The target was a DUF1801 domain-containing protein from an Actinomycetes bacterium.

Target sequence: MTKAEVTAHLKKFDQPQRAALEEVRKTISAALPGCKEVIKYGIPTFMLNGEAVIGLDGFSKHNSVFPYSGSFNSRMKDELATYAKTKGSIHFDRDKPMPKGLLRKIVKERLRQMQEV

Starting binder sequence: SKVARKLAGLMEAPFEVKGPSEEVAEVGERLEKGEVPKALRFVFRSEEDGKTKTKELVLTEEELESLSMAQLFRKVLEAQESIPATSVEVTIQ

Predicted structure:
Amino acid sequence: MTKAEVTAHLKKFDQPQRAALEEVRKTISAALPGCKEVIKYGIPTFMLNGEAVIGLDGFSKHNSVFPYSGSFNSRMKDELATYAKTKGSIHFDRDKPMPKGLLRKIVKERLRQMQEV
Amino acid sequence: SKVARKLAGLMEAPFEVKGPSEEVAEVGERLEKGEVPKALRFVFRSEEDGKTKTKELVLTEEELESLSMAQLFRKVLEAQESIPATSVEVTIQ
């Protein structure tokens, strides 16, 4: 399970969606030094210290970030107010990356959440 | 059973497809009692701005037996993500 497997997974998407996903992937990776990228539950997932931190994938009409938590989105209610969401995902534009500043905040808050056990 | 194990795996995934835990437990109990389903039916629901949207996914017996967990996860994930789902109902058919 390697970066190569995630790259192969993302090649299934046409442009410009693939570029948007790769840009988000790059931003999350930079925010998680030492992470491992794997395919877990069939989606690209960033692992740190054996734990899933964030997932990322594309769909026909949007893309999603997966915080691997049903309670994460409420921790960032104001910052995520304009984003469509499920309990376990945050949707973003199919063809444009999520803003880098927001992505960094999501990663930081997810790490903070994981330390609260 | 193999189907019960696959259902349990689906409930552990990052997409939070289950609603209240009692709905998941009820499905699990029926499978443990030896009910052999013809299908599992998922109804995802979104309530936004006074509007209700639903998305239904039916996993047939053939799919539950033949598809890998990764393939099953993808089908459930696609359904959840097709709307901004806030709840899900799971029934055995």

All structures and outcomes described here were predicted by computation, and none rests on a binding measurement.

## Variant 1: Glu78Phe

The binder edit Glu78Phe scored far below the starting design, which served as the first reference. Glu78, in helix 4, had rested against target Phe59. A second aromatic ring might have seemed a natural partner, but the variant could not be placed reliably on the target, perhaps because the rigid ring crowded this surface.

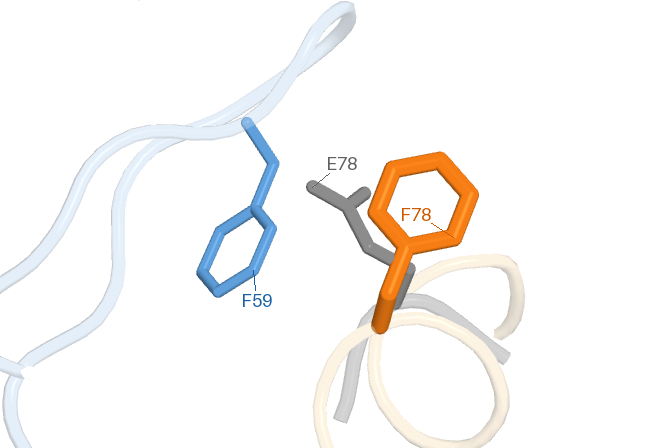
Glu78Phe beside target Phe59, with the old side chain in gray, the new one in orange and target residues in blue. These views use one predicted model apiece and draw its polar contacts as dashes; the discussion ignores those that don't recur across predictions.

## Variant 2: Glu81Asp

With Glu81Asp, the modelled interface deteriorated. Binder Glu81, also in helix 4, had hydrogen-bonded to target His62, Ser64, Ser89 and His91 while packing against Phe59, Phe66 and His91. No dependable binding arrangement emerged for aspartate, which keeps the charge but, being a methylene shorter, probably could not reach the same partners.

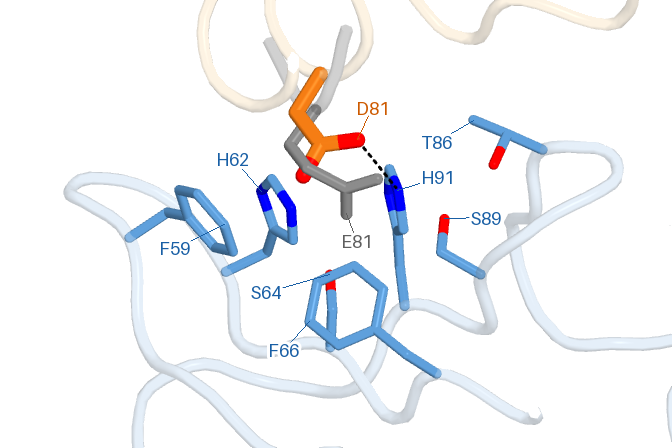
Glu81Asp with target Phe59, His62, Ser64, Phe66, Ser89 and His91.

## Variant 3: Pro84Asn

Pro84Asn scored far below the reference. Binder Pro84, in the loop after helix 4, had only grazed target Lys85 and Thr86, yet replacing it left the binder's position uncertain. Such light contacts hardly explained the loss; proline's restraint on the loop backbone may have mattered more.

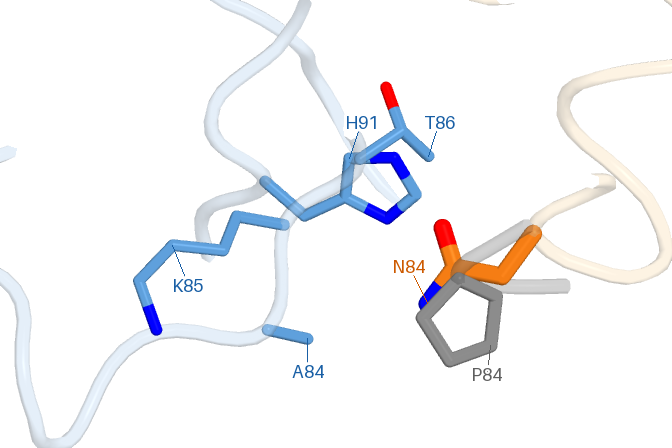
Pro84Asn near target Ala84, Lys85, Thr86 and His91.

## Variant 4: Lys18Phe

Lys18Phe improved the modelled interface and became the new reference. In binder helix 1, Lys18 had made no persistent contact, whereas phenylalanine brushed target Gly70, Lys87 and Gly88. Binder Val17 now packed against target Tyr68, while the contacts of binder Pro14 with Tyr68 and binder Glu16 with target Gly70 disappeared. The gain may therefore have come from this stretch resettling on the target.

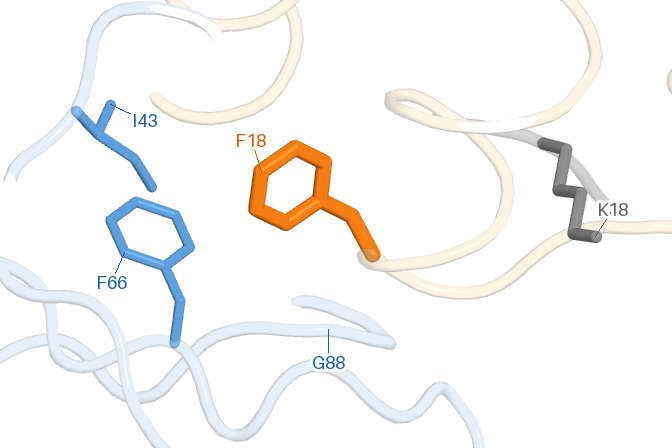
Lys18Phe with target Ile43, Phe66 and Gly88, the old binder superimposed on the new pose.

## Variant 5: Val17Asp

Val17Asp scored below the reference, which now carried Phe18. Binder Val17 had lain against target Tyr68, and aspartate met target Gly70 instead. A small, charged side chain was presumably a poor substitute for a hydrophobic one beside the aromatic ring.

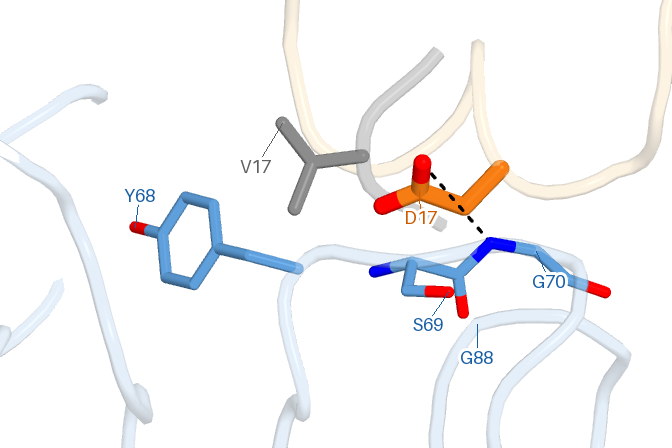
Val17Asp among target Tyr68, Ser69, Gly70 and Gly88, the old binder superimposed on the new pose.

## Variant 6: Glu81Thr

The modelled interface deteriorated sharply with Glu81Thr. The hydrogen bonds from binder Glu81 to the target's histidine and serine cluster gave way to no credible complex. Threonine can form hydrogen bonds, but it likely lacked both the reach and the carboxylate that this site favored.

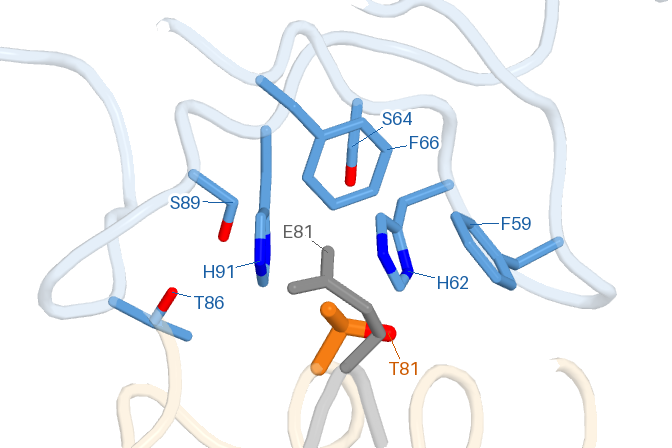
Glu81Thr with target Phe59, His62, Ser64, Phe66, Ser89 and His91.

## Variant 7: Val17Ile

Val17Ile scored above the reference and was carried forward alongside Phe18. Binder residue 17 packed against target Tyr68 both before and after the edit. Isoleucine preserves valine's branched, hydrophobic character and adds a carbon, which may have filled the space beside the ring more fully.

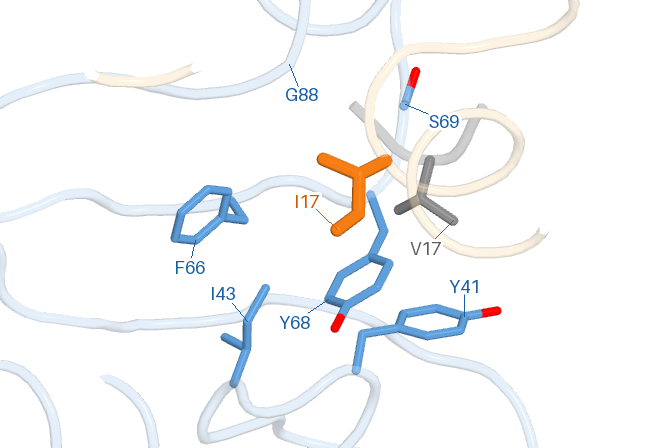
Val17Ile among target Tyr41, Ile43, Phe66, Tyr68, Ser69 and Gly88.

## Variant 8: Glu12Arg

Glu12Arg scored about level with the reference and was not adopted. Either side chain at this position in binder helix 1 lay against target Tyr41, suggesting that the contact depended little on charge. Elsewhere, the backbone of binder Phe18 gained a hydrogen bond to target Lys87, while binder Ile17 lost its contact with target Tyr68.

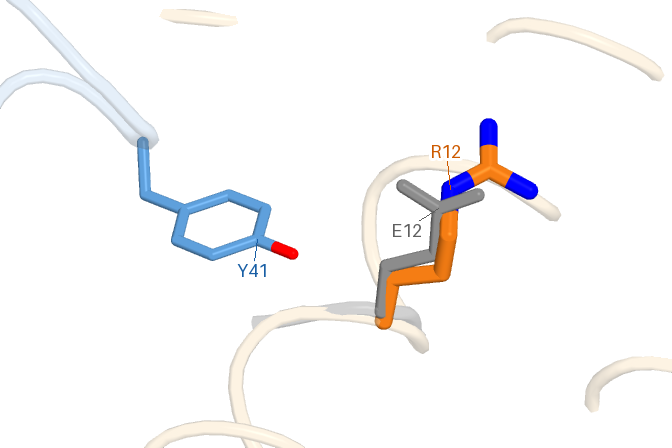
Glu12Arg beside target Tyr41.

## Variant 9: Pro84Asn

On the background of Ile17 and Phe18, Pro84Asn scored below the reference. This time the binder could be placed: its Asn84 packed against target Lys85, which proline had only skimmed along with Thr86, and its Ile17 left target Tyr68. The closer local contact thus brought no net benefit, consistent with a structural role for proline.

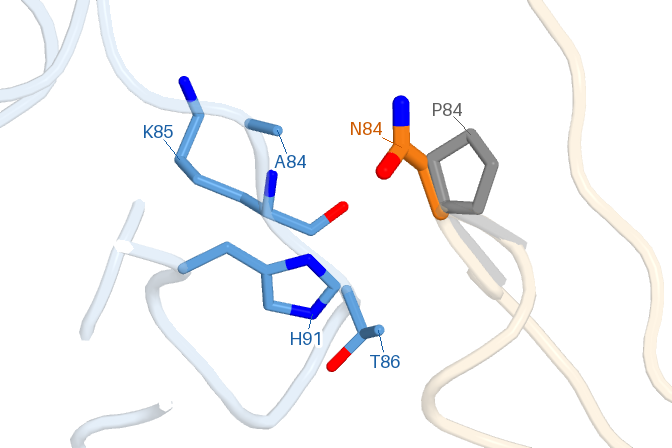
Pro84Asn alongside target Ala84, Lys85, Thr86 and His91.

## Variant 10: Met69Gln

Met69Gln left the modelled interface essentially unchanged, and the reference stood. Neither methionine nor the more polar glutamine kept a consistent target contact from this position in binder helix 4, which probably explained the indifference.

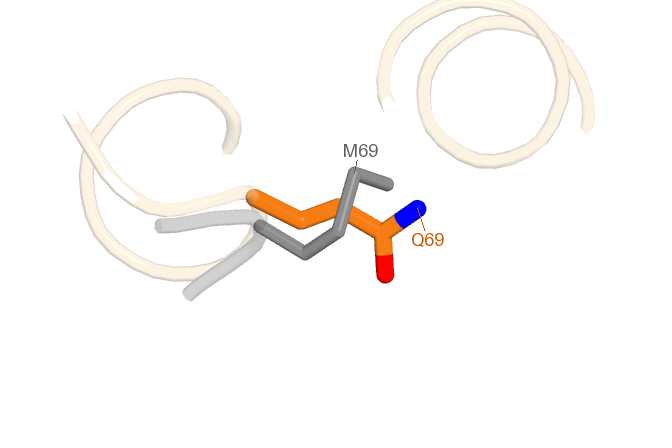
Met69Gln, with no target residue close enough to be drawn.

## Variant 11: Ala85Gly

Ala85Gly caused the modelled interface to deteriorate. In the binder loop, Ala85 had packed against target Thr86 and formed a backbone-to-backbone hydrogen bond with target Lys87; glycine kept only the bond. New backbone bonds from binder Ile17 to target Ser69 and binder Phe18 to target Gly70 did not compensate. Removing the methyl group plausibly cost both packing and loop rigidity.

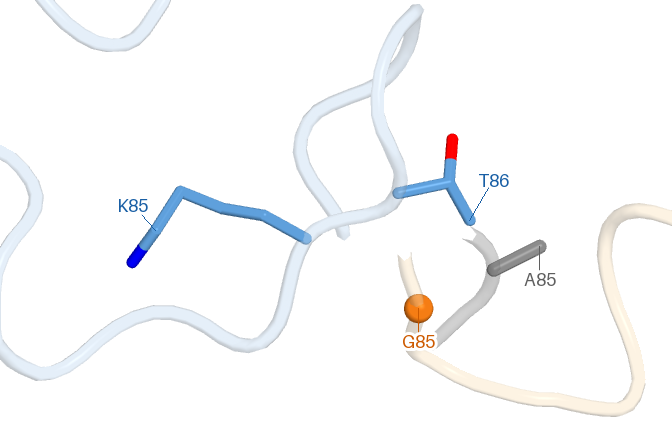
Ala85Gly near target Lys85 and Thr86.

## Variant 12: Phe18Asn

Phe18Asn scored on a par with the reference and was not retained. Binder Phe18 had packed against target Lys87, whereas Asn18 bonded through its backbone to that of target Gly70 and also hydrogen-bonded to the backbone of target Gly88. Binder Ile17 gained a backbone bond with target Ser69, but binder Glu12 lost its contact with target Tyr41, and binder Glu81 its bond to target His62. Polar contacts apparently could stand in for aromatic packing here.

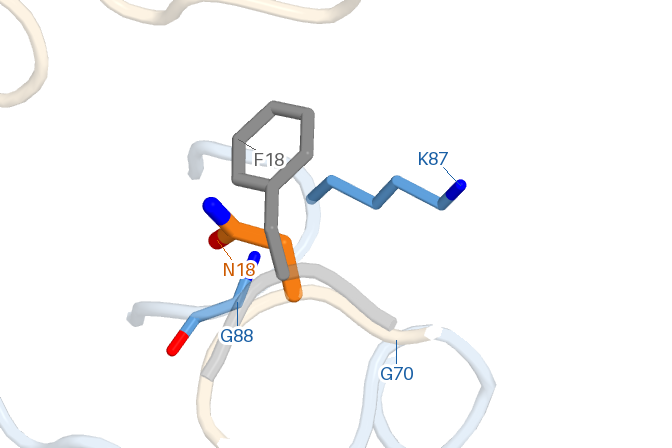
Phe18Asn with target Gly70, Lys87 and Gly88.

## Variant 13: Glu81Tyr

Glu81Tyr fell far below the reference. Binder Glu81 had remained bonded to target His62, Ser64, Ser89 and His91, beside Phe59 and Phe66, but tyrosine yielded no trustworthy placement. Despite the aromatic neighbors, a bulky ring with a neutral hydroxyl seemed unable to replace the carboxylate.

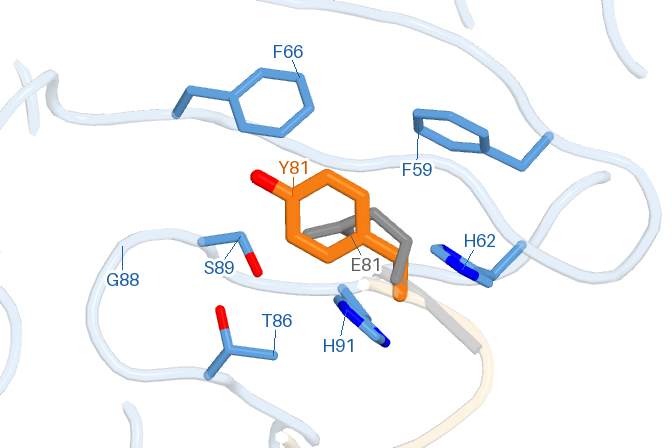
Glu81Tyr with target Phe59, His62, Phe66, Ser89 and His91.

## Variant 14: Glu81Thr

Made in the reference that now included Ile17, Glu81Thr again scored far below it. Without binder Glu81 and its bonds to the target's histidines and serines, the complex was once more poorly defined. The improvement in helix 1 evidently could not offset this loss.

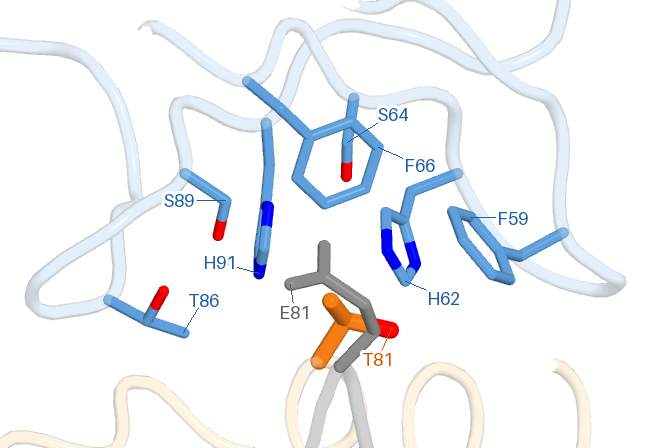
Glu81Thr among target Phe59, His62, Ser64, Phe66, Ser89 and His91.

## Variant 15: Phe18Leu

The modelled interface deteriorated with Phe18Leu. Where binder Phe18 had packed against target Lys87, leucine made only glancing contact with that residue and target Gly70. Since asparagine had been tolerated, hydrophobicity alone did not seem to be the requirement: leucine offered neither a broad ring nor a side chain capable of hydrogen bonding.

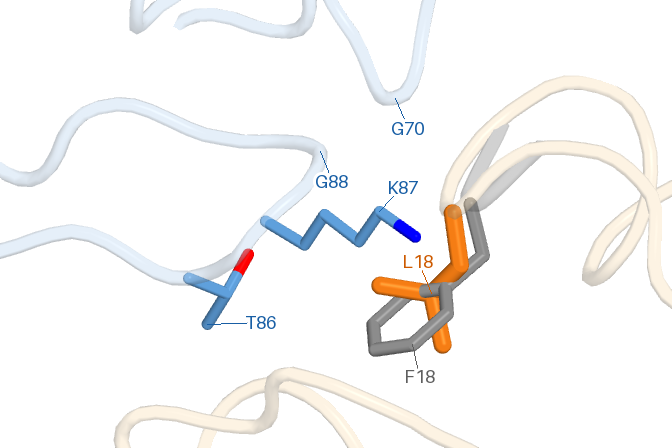
Phe18Leu near target Gly70, Thr86, Lys87 and Gly88.

## Variant 16: Gln80Met

Gln80Met scored above the reference and replaced it. In binder helix 4, Gln80 had lightly touched target Phe66 and Thr86, and methionine brushed only Thr86. The backbone of binder Phe18 also gained a hydrogen bond to target Lys87, although the same bond had accompanied Glu12Arg without net benefit. The contacts therefore did not clearly explain the gain.

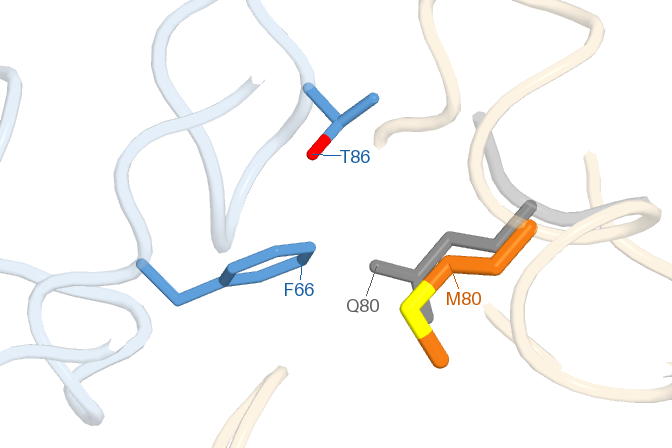
Gln80Met near target Phe66 and Thr86.

## Variant 17: Pro84Asn

With Met80 in place, Pro84Asn again scored below the reference. Binder Asn84 packed against target Lys85, replacing proline's faint contacts with Lys85 and Thr86. No other contact changed, which left the loop's greater flexibility as a plausible cause.

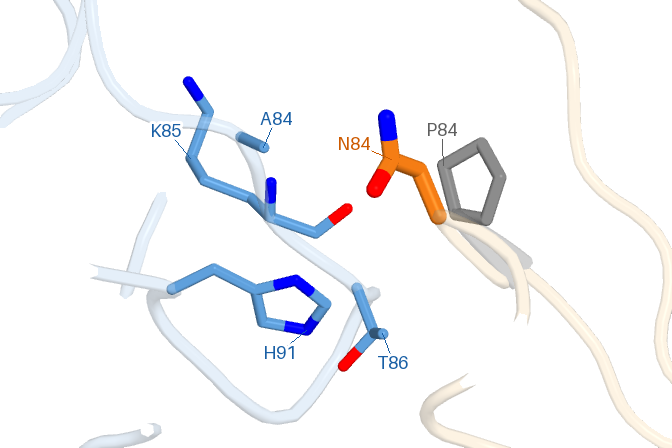
Pro84Asn next to target Ala84, Lys85, Thr86 and His91.

## The resulting design

The best design carried Val17Ile/Lys18Phe/Gln80Met. It scored far above the starting design, and its interface was predicted with confidence.

Final binder sequence: SKVARKLAGLMEAPFEIFGPSEEVAEVGERLEKGEVPKALRFVFRSEEDGKTKTKELVLTEEELESLSMAQLFRKVLEAMESIPATSVEVTIQ

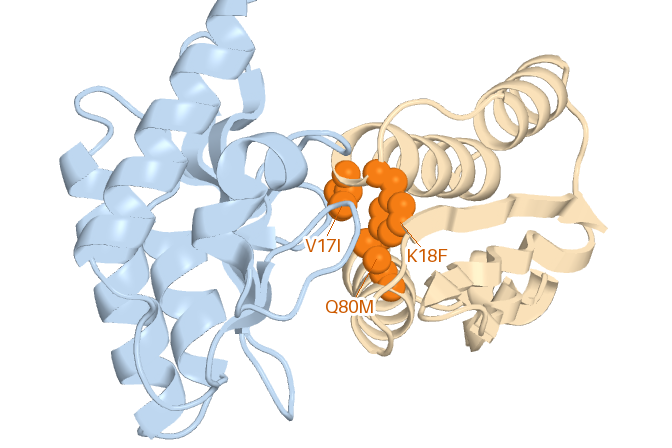
The final complex, with the target in pale blue, the binder in pale orange and the side chains that differ from the start as orange spheres.

## What the predictions favored

Above all, the predictions favored glutamate at binder position 81, reaching target His62, Ser64, Ser89 and His91; shorter or aromatic replacements were to be avoided. Binder Glu78 was preferred to phenylalanine against target Phe59. The rest of helix 4 contributed a salt bridge from Arg74 to target Asp57, and hydrophobic packing from Phe73 on target Tyr41 and Leu77 on target Ile43 and Phe59, although these binder positions were never varied. Methionine was favored over glutamine at binder position 80, for uncertain reasons.

In helix 1, the models preferred a branched hydrophobic residue at position 17 against target Tyr68 and Gly88, with isoleucine ahead of valine and aspartate disfavored. Position 18, beside target Lys87, was better served by phenylalanine or asparagine than by leucine or lysine. Binder Glu12, Ala13 and Glu16 lay against target Tyr41, and position 12 tolerated a charge reversal.

In the loop, the predictions favored keeping binder Pro84 and Ala85, the latter bonded through its backbone to target Lys87, and avoiding the more flexible asparagine and glycine that were tried in their respective places.